Target: chloramphenicol acetyltransferase, possibly one domain of it: MEKKITGYTTVDISQWHRKEHFEAFQSVAQCTYNQTVQLDITAFLKTVKKNKHKFYPAFIHILARLMNAHPEFRMAMKDGELVIWDSVHPCYTVFHEQTETFSSLWSEYHDDFRQFLHIYSQDVACYGENLAYFPKGFIENMFFVSANPWVSFTSFDLNVANMDNFFAPVFTMGKYYTQGDKVLMPLAIQVHHAVCDGFHVGRMLNELQQYCDEWQGGA
Starting binder, a 69-residue minibinder and the first template: RRKRAFSRDSEAFQRFMKAAQNGTLEEVVEEARKLLRETGGDESARQIVIMMFIPGLLFGAVDLDELMR

Backbone model:
């Protein structure tokens, strides 16, 4: 074992430029928020099909790359301290058609798409037909991706009262559809306002669109 | 009754983790309730429970507000 997949650094909040914002949204005005966009996946889908890749792991990798590129999406409360995970790994859902149930799996993130795809494929081969809720087990440094391939939603909101100090991003992918000459996919994100502001989410969504437009098929 | 400090090595946490790996969602919910009760709603325990159930919440299979009550 050459490195730990659960490494982190601790934030000294007293020296953090967002201290006042963090404390306000952590204690006084606990606030998660949700945003839904219609992501233009025209170029991305074309490249995925051209290279005969599966859409789900390719898109999950783009999200994971973005989460790992920005510390605000890797923050958590761990044993009373604010930490930034060295890396975060996608936790995604696997639907079991025959039972109409789902399992959750996570796969180790790697910057290189082909290495990530190899890990993802092994995890799905090993656990993908296991009906247990979380058959691979759990790690703390995850972010979440769920597929809702049945609905081209215009809005998806996760509205839960007891999300205090839960900072991990949660993505929901909808069913993509055509509009004119574009293919659009609904994408919802929930974040916690203690660690993410509108600027952080906006920057990430703009980068997401750019990564989708420029994706080279894992080469 | 005094709250127990949360530990990732505790029997309650280990039962919760094993239920997730081997069991159905209902079994995981039951062990989560036990964990939260035994730790008095400890903040670390709460966050791990929330994290574990995000997929179930997104599928509409878990009422997280009721579980965390």
């Amino acid at each position: 074992m050459e490195k730990k997949i659960t490494g982190y650094t601790t934030v000294d909040i007293s020296q953090w430029h967002r201290k006042e914002h963090f404390e306000a949204f952590q204690s006084v005005a606990q606030c998660t928020y949700n945003q839904t966009v219609q992501l233009d996946i025209t170029a991305f889908l074309k490249t995925v099909k051209k290279n005969k890749h599966k859409f789900y792991p390719a898109f999950i990798h783009i999200l994971a790359r973005l989460m790992n590129a920005h510390p605000e999406f890797r923050m958590a409360m761990k044993d009373g301290e604010l930490v930034i995970w060295d890396s975060v790994h996608p936790c995604y859902t696997v639907f079991h058609e025959q039972t109409e149930t789902f399992s959750s799996l996570w796969s180790e993130y790697h910057d290189d798409f082909r290495q990530f795809l190899h890990i993802y494929s092994q995890d799905v081969a090993c656990y993908g037909e296991n009906l247990a809720y979380f058959p691979k087990g759990f790690i703390e440094n995850m972010f979440f991706v769920s597929a809702n391939p049945w609905v081209s939603f215009t809005s998806f909101d996760l509205n839960v009262a007891n999300m205090d100090n839960f900072f991990a991003p949660v993505f929901t992918m909808g069913k993509y559809y055509t509009q004119g000459d574009k293919v659009l996919m609904p994408l919802a994100i929930q974040v916690h306002h203690a660690v993410c502001d509108g600027f952080h989410v906006g920057r990430m969504l703009n980068e997401l669109q750019q990564y989708c437009d420029e994706w080279q098929g894992g080469a | 009754r005094r709250k127990r400090a949360f530990s990732r090595d505790s029997e309650a946490f280990q039962r919760f983790m094993k239920a997730a790996q081997n069991g159905t969602l209902e079994e995981v919910v039951e062990e989560a309730r036990k964990l939260l009760r035994e730790t008095g709603g400890d903040e670390s325990a709460r966050q791990i429970v929330i994290m574990m159930f995000i997929p179930g919440l997104l599928f509409g299979a878990v009422d997280l507000d009721e579980l965390m009550r």

Every structure and every effect described here is computed by a structural model rather than measured, so each is a plausible prediction that still awaits a test.

The first design carries two edits on the binder's third helix, Arg46Leu and Leu58Arg. It underperforms the template in silico, by a plain margin. In the template, the side chain of binder Arg46 hydrogen-bonds to the backbone of target Asn162, while binder Leu58 sits among target Ser146, Phe156, Leu158 and Val170. Leu46 keeps only a light touch on Asn162. Arg58 still reaches Phe156 and Val170, adds Thr172, and hydrogen-bonds to Thr172 and to the backbone of Phe171, but it leaves Ser146 and Leu158. The likely cost is a charge placed in a largely nonpolar pocket, together with a polar contact given up at position 46. The two edits are made together, so their shares cannot be separated. Neither is kept.

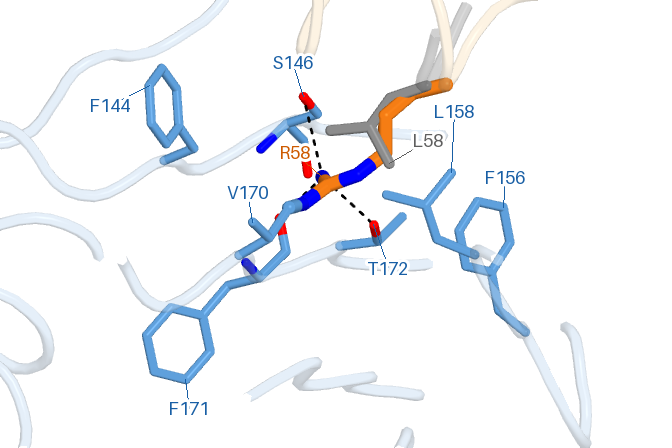
Close-up of Leu58Arg, with the old side chain in gray, the new one in orange and target residues including Ser146, Phe156, Leu158, Val170 and Thr172 in blue. Here and below, any dashes link polar atoms that lie close in one sampled model; the text goes by what most predictions agree on, which may be fewer bonds.

The next design pairs Ile48Phe with Phe53His, both on helix 3 of the binder. Predicted affinity rises plainly. Binder Ile48 lies against target Phe138; Phe48 covers Phe138 and extends to target Glu140. At position 53, phenylalanine rests on target Tyr133, whereas histidine only grazes it. Elsewhere, binder Arg46 exchanges its hydrogen bond at Asn162 for a salt bridge with target Asp164, and the side-chain hydrogen bonds from binder Ser44 to Asp79 and from binder Gln47 to the backbone of Asn165 disappear. A reasonable inference is that the larger aromatic ring at position 48 offers Phe138 more nonpolar surface, but the pair is not split, so histidine may matter as well. Both edits are carried forward: the template now has Phe48 and His53.

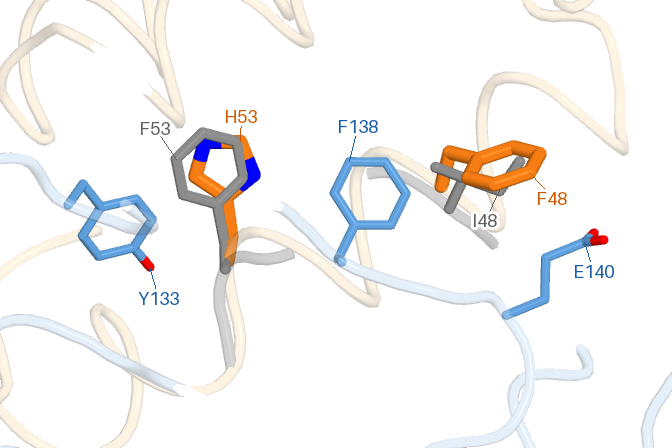
Close-up of Ile48Phe and Phe53His, with target residues Tyr133, Phe138 and Glu140.

Asn22Leu is the only edit in the following design. It sits on helix 1 of the binder, at the edge of the interface. The change is predicted to be tolerated, with affinity about level with the template. Asparagine makes only slight contact with target Ala132, and leucine does the same. Swapping a polar side chain for a nonpolar one probably matters little here because so little of it meets the target. Asn22 stays in the template.

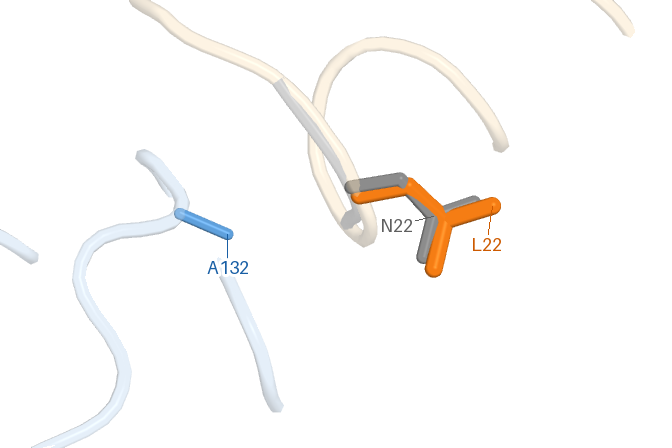
Close-up of Asn22Leu, with target residue Ala132.

Another design makes the single edit Phe13Tyr, also on helix 1. The predicted result is a draw with the template. Binder Phe13 lies against target Phe138, and Tyr13 scarcely reaches it. Some neighbors move in compensation: binder Phe16 now covers Phe138, and the side chain of binder Gln47 hydrogen-bonds to the backbone of target Met77. Against that, binder Arg8 loses its salt bridge with target Asp79, and binder Met51 loses its contact with Phe138. Tyrosine is close to phenylalanine in size and aromaticity, which fits the neutral outcome. The template keeps Phe13.

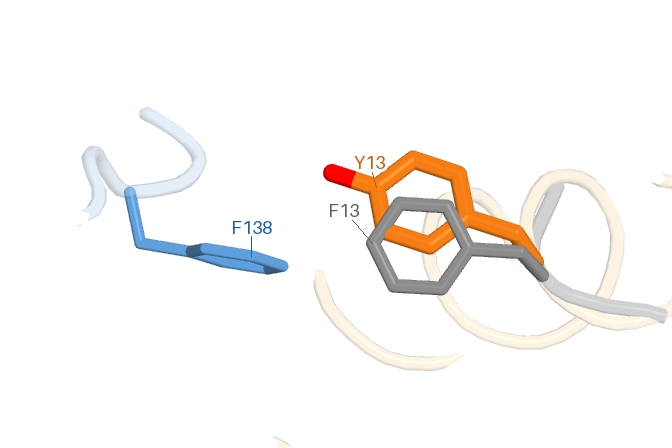
Close-up of Phe13Tyr, with target residue Phe138.

Ala20Glu on helix 1 and Ser44Tyr on helix 3 arrive together in the next design. The modelled interface deteriorates, clearly though not drastically. Position 20 holds on to target Phe134 through a backbone-to-backbone hydrogen bond, which survives the change to glutamate. Binder Ser44 just brushes target Asp79, while Tyr44 hydrogen-bonds to target Glu140. The losses lie elsewhere: binder Arg8 drops its salt bridge with Asp79, and binder Asp65 drops its hydrogen bonds to the side chain and backbone of target Asn162. Those lost polar contacts may contribute, but the contacts do not show which edit is responsible. Both are set aside.

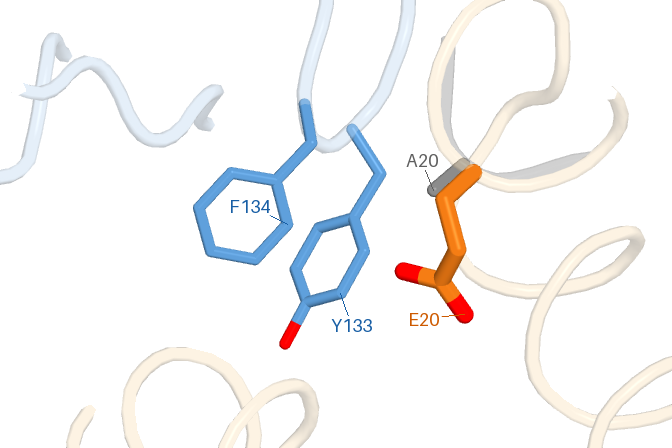
Close-up of Ala20Glu, with target residues Tyr133 and Phe134.

Ile54Leu, in the middle of helix 3, is tested alone. It is predicted to be strongly damaging. Binder Ile54 occupies a nonpolar pocket formed by target Phe144, Met163, Phe166 and Val170. Leucine keeps three of these neighbors and loses Met163. Nearby, binder Pro55 comes away from Phe144, and binder Asp65 from target Val160. Isoleucine and leucine are equally nonpolar and the same size, differing only in where the side chain branches, so the pocket may be sensitive to shape; even so, the contacts lost seem too few to account for such a large fall. The template retains Ile54.

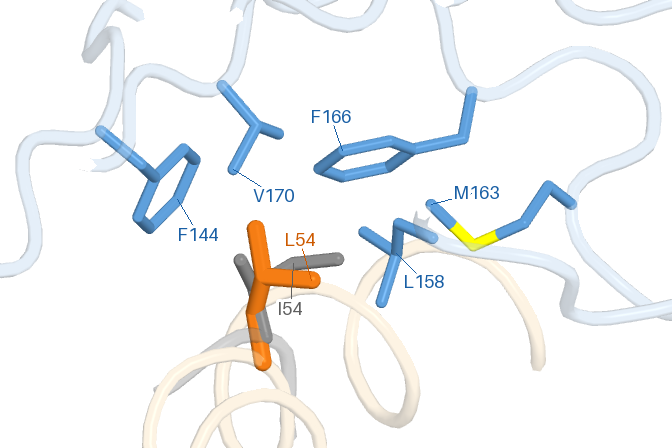
Close-up of Ile54Leu, with target residues Phe144, Leu158, Met163, Phe166 and Val170.

In the next design, position 54 changes again, to phenylalanine, alongside a leucine-to-methionine swap on helix 2: Leu35Met and Ile54Phe. Predicted affinity falls a long way. Position 35 makes no lasting contact with the target before or after. Phe54 still meets Phe144, Phe166 and Val170, but trades target Met163 for Leu158. The whole binder also shifts on the target, and with that the backbone hydrogen bond between binder Gly23 and target Tyr133 is lost, as is the Arg8 salt bridge with Asp79. A bulky ring that fits the pocket poorly could push the binder out of place, though the pairing leaves this unproven. Neither edit is adopted.

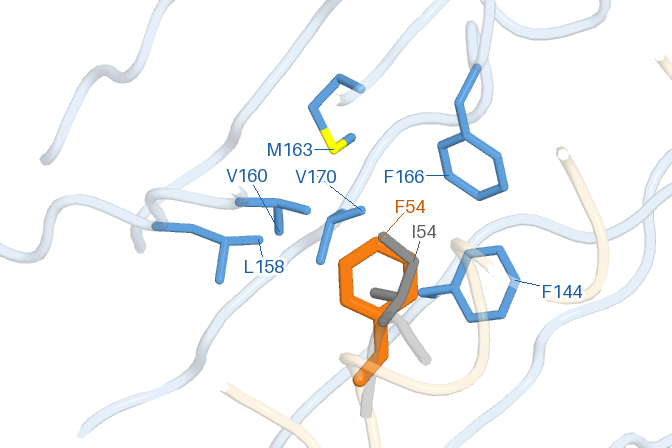
Close-up of Ile54Phe, with target residues Phe144, Leu158, Met163, Phe166 and Val170.

His53Trp is the sole edit in the design after that, and it returns a large aromatic side chain to position 53. The design does far worse than the template in silico. Yet the local contact hardly changes, since histidine and tryptophan both touch target Tyr133 only lightly. Farther away, binder Arg8 loses its salt bridge with Asp79 and binder Met51 its contact with target Met142, while binder Glu43 gains a hydrogen bond to target Asn165. These differences do not explain so large a drop. His53 remains.

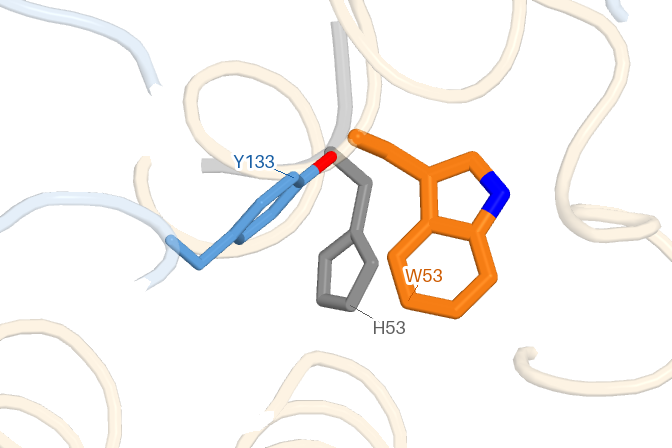
Close-up of His53Trp, with target residue Tyr133.

The next design replaces a central nonpolar residue of helix 3 with a charged one, Met51Arg. It is predicted to be plainly damaging. Binder Met51 touches target Phe138, Glu140, Met142, Phe144 and Phe166, and Arg51 keeps only the last two. Binder Arg46 also loses its salt bridge with Asp164. New hydrogen bonds from binder Glu43 to Asn165 and from the side chain of Gln47 to the backbone of Asp164 do not make up the difference. The simplest inference is that a positive charge is a poor match for surroundings that are mostly nonpolar. Met51 is retained.

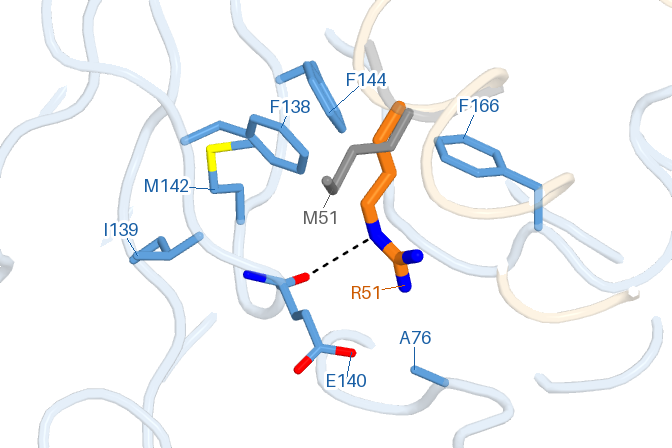
Close-up of Met51Arg, with target residues including Phe138, Glu140, Met142, Phe144 and Phe166.

Phe59Glu, toward the end of helix 3, is the next single edit. It outperforms the template in silico by a plain margin. Binder Phe59 lies against target Thr93, Phe102 and Trp150. Glutamate gives up Thr93 and Trp150, stays against Phe102, and hydrogen-bonds to target Ser146. The side chain of binder Gln47 also gains a hydrogen bond to the backbone of Met77, while binder Asp65 loses its hydrogen bonds to Asn162. A likely reason for the gain is that a polar side chain can pair with Ser146 where a phenylalanine cannot. The edit is carried forward, so the template now has Phe48, His53 and Glu59.

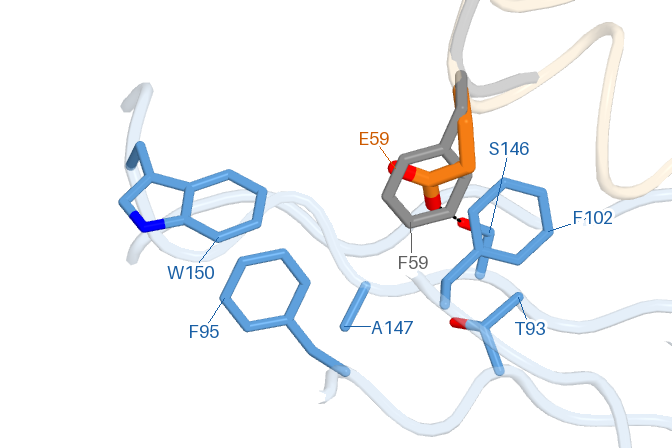
Close-up of Phe59Glu, with target residues including Thr93, Phe102, Ser146 and Trp150.

Lys3Pro, in the loop at the start of the binder, is combined with Met52Leu on helix 3. Together they leave predicted affinity essentially unchanged. Position 3 has no steady contact with the target in either form. At position 52, the binder's backbone hydrogen bond to target Tyr133 persists, and leucine still covers Phe134 and Phe138, though its side chain no longer rests on Tyr133. The side chain of Gln47 loses its hydrogen bond to the backbone of Met77. One nonpolar side chain replacing another of similar size plausibly accounts for the small effect. Lys3 and Met52 stay.

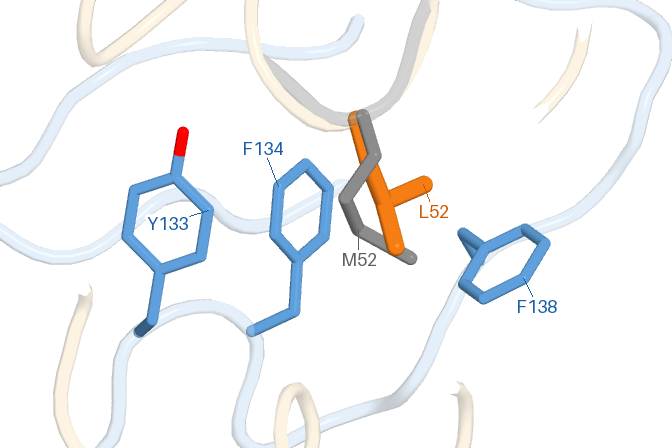
Close-up of Met52Leu, with target residues Tyr133, Phe134 and Phe138.

Met52Leu returns in the next design, this time with Ile54Met two positions along. The pair is predicted to be severely damaging. Here Leu52 makes only faint contact with Tyr133 and Phe134, and both its backbone hydrogen bond to Tyr133 and its contact with Phe138 are gone. Met54 still reaches Phe144, Phe166 and Val170, the same target residues that Ile54 touches in this template. Binder Ile50 loses Asp164, and binder Met51 loses Phe166. The weakened hold around Tyr133 may be part of the problem, but leucine at position 52 does no such harm beside Lys3Pro, so the fault cannot simply be assigned to it. The template is unaltered.

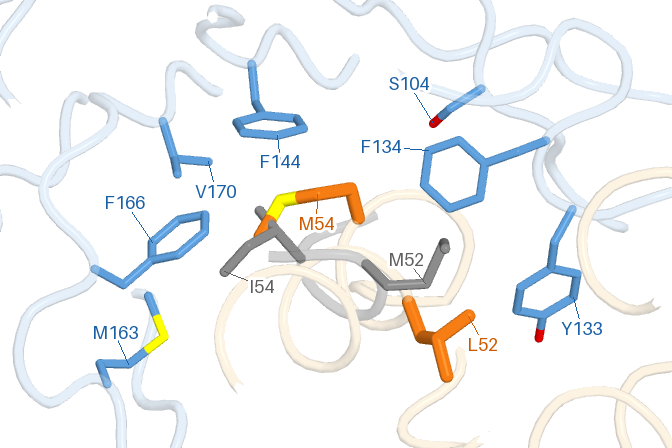
Close-up of Met52Leu and Ile54Met, with target residues including Tyr133, Phe134, Phe144, Phe166 and Val170.

Ile54Met is then examined by itself. The edit is predicted to be tolerated, with no real change in affinity. Met54 keeps Phe144, Phe166 and Val170 and adds target Met163, while binder Leu58 loses its contact with Phe156. Methionine is nonpolar and flexible, which may let it settle into a pocket where leucine scores poorly in the model. Since the edit alone does little, the collapse of the previous pair must depend on Met52Leu or on the two acting together. Ile54 is kept.

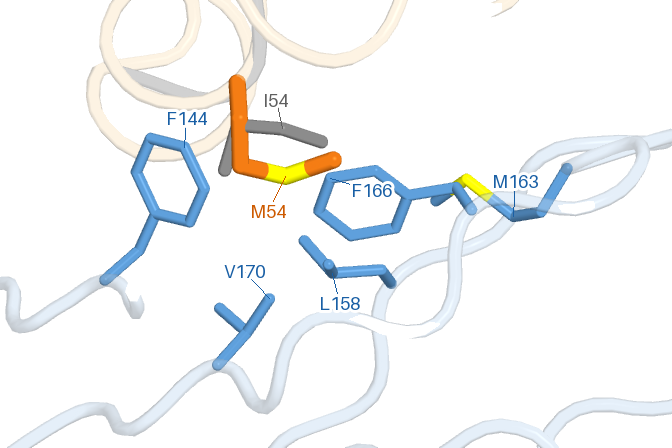
Close-up of Ile54Met, with target residues Phe144, Leu158, Met163, Phe166 and Val170.

Arg4Lys changes one residue in the binder's opening loop. The design performs on a par with the template. Neither arginine nor lysine at this position has a lasting contact with the target, and both carry a positive charge, so a neutral prediction is unsurprising. Arg4 remains in place.

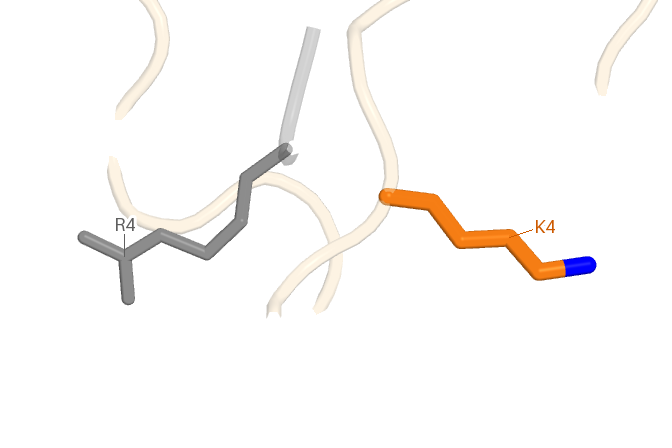
Close-up of Arg4Lys, where no target residue is close enough to be drawn.

The following design joins a loop edit, Arg8Asp, to a helix 3 edit, Pro55Phe. The modelled interface deteriorates severely. Binder Arg8 lies near target Lys78, a like charge, but forms salt bridges with Asp79 and Glu140; Asp8 has no steady contact at all. Binder Pro55 fits against Ser104, Tyr133, Phe134 and Phe144 of the target, whereas Phe55 loses Tyr133 and picks up Cys91 and Thr93. The binder also shifts, breaking the backbone hydrogen bond between Gly23 and Tyr133. Reversing the charge beside two acidic target residues is probably unfavorable, and the larger ring at position 55 may add to the disruption, but the design does not separate them. Neither goes forward.

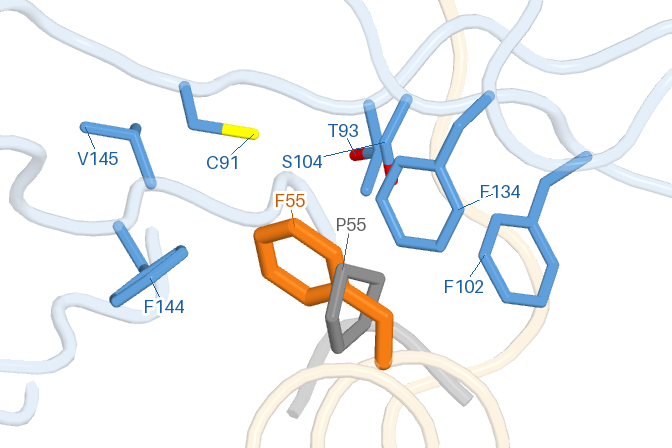
Close-up of Pro55Phe, with target residues including Cys91, Thr93, Ser104, Phe134 and Phe144.

Gln47Asn shortens a polar side chain on helix 3. Predicted affinity holds steady. In the template, the side chain of Gln47 hydrogen-bonds to the backbone of target Met77; Asn47 makes only marginal contact with Met77, Asn165 and Phe166. The shorter side chain probably cannot keep the bond, and its loss appears to cost little in the model. Gln47 is left as it is.

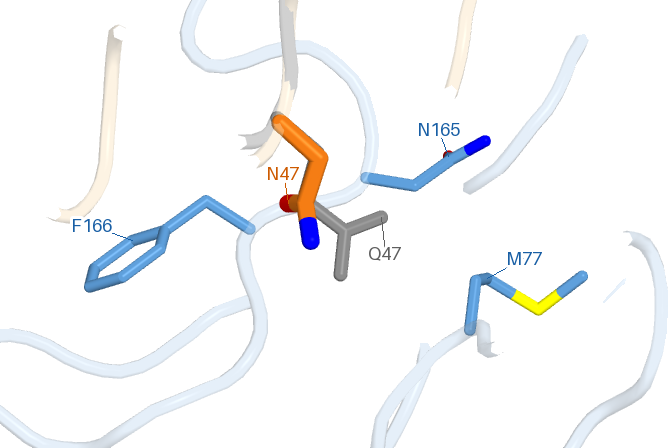
Close-up of Gln47Asn, with target residues Met77, Asn165 and Phe166.

Two nonpolar positions on helix 3 both become methionine in the next design, Ile54Met and Leu58Met. The outcome is neutral, and the pair matches the template in silico. Met54 again adds Met163 to its contacts with Phe144, Phe166 and Val170. Met58 keeps Ser146, Leu158 and Val170, loses Phe156, and gains Phe144 and Val145. Both sites stay nonpolar and well filled, which fits the result. The template still holds Ile54 and Leu58.

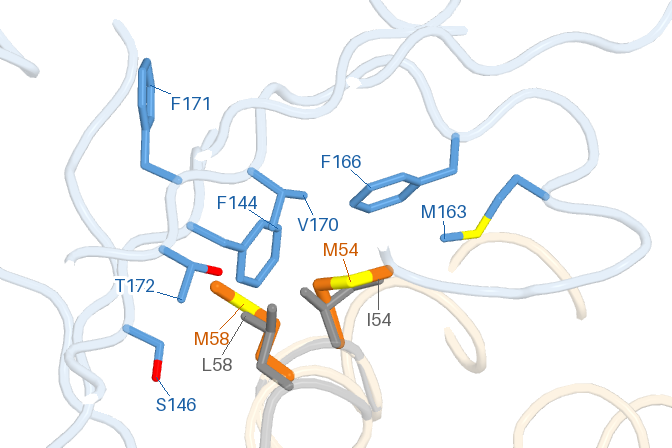
Close-up of Ile54Met and Leu58Met, with target residues including Phe144, Ser146, Met163, Phe166 and Val170.

Arg46Gln, on helix 3, removes a positive charge from the binder. Predicted affinity falls by a plain amount. Binder Arg46 forms a salt bridge with target Asp164, and Gln46 has no steady contact with the target. Binder Ile50 loses its contact with Asp164 too, although binder Met68 gains one with Asn162. Glutamine has no charge to pair with the aspartate, the most direct explanation available. Arg46 is kept.

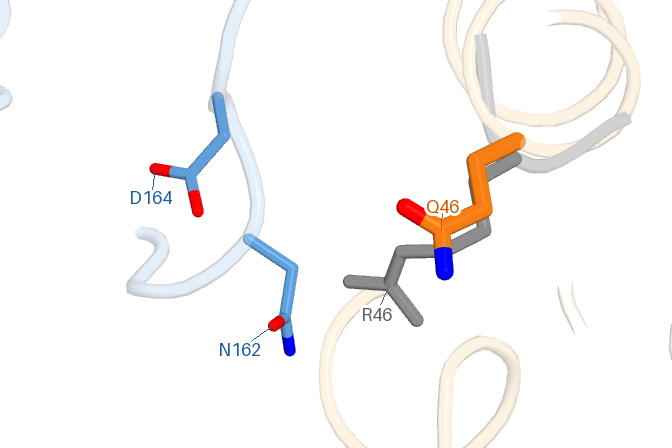
Close-up of Arg46Gln, with target residues Asn162 and Asp164.

The best design overall is therefore the starting binder with Ile48Phe, Phe53His and Phe59Glu, and its predicted affinity is far above that of the start: RRKRAFSRDSEAFQRFMKAAQNGTLEEVVEEARKLLRETGGDESARQFVIMMHIPGLLEGAVDLDELMR

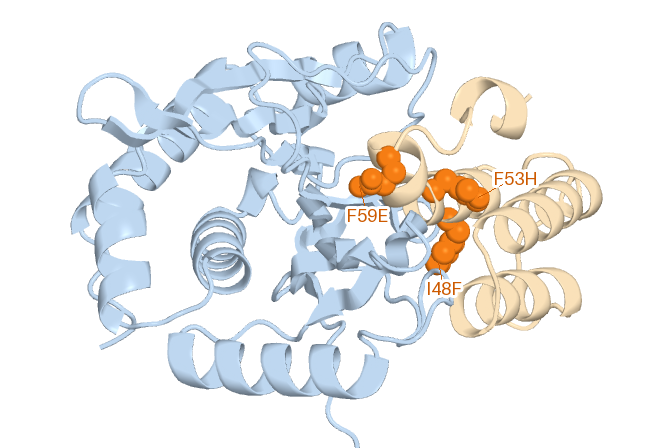
The whole final complex, with the target in pale blue, the binder in pale orange and the side chains that differ from the start as orange spheres.

Taken together, the predictions favor a binder whose third helix fills the target's nonpolar surface and places polar groups only where they find a partner. Position 54, facing target Phe144, Phe166 and Val170, calls for isoleucine or methionine; leucine is strongly disfavored, and phenylalanine fails in the one pair that includes it. Position 58 suits leucine or methionine, and position 51 methionine, while arginine is best avoided at 51 and probably at 58. Phenylalanine at 48, against Phe138 and Glu140, looks favorable, but it is tested only together with histidine at 53, where tryptophan is a poor substitute.

Charge helps at particular points. Arginine at 46 suits Asp164, and glutamate at 59 suits Ser146. Arginine at 8 faces Asp79 and Glu140, and aspartate there is a risk, as is phenylalanine at 55 in place of proline, though those two are tested only as a pair. Methionine at 52 is the safer choice, because leucine is tolerated in one pair and not in another. Positions 4, 13, 22 and 47 accept the modest changes tried, so they offer more freedom than the core of helix 3.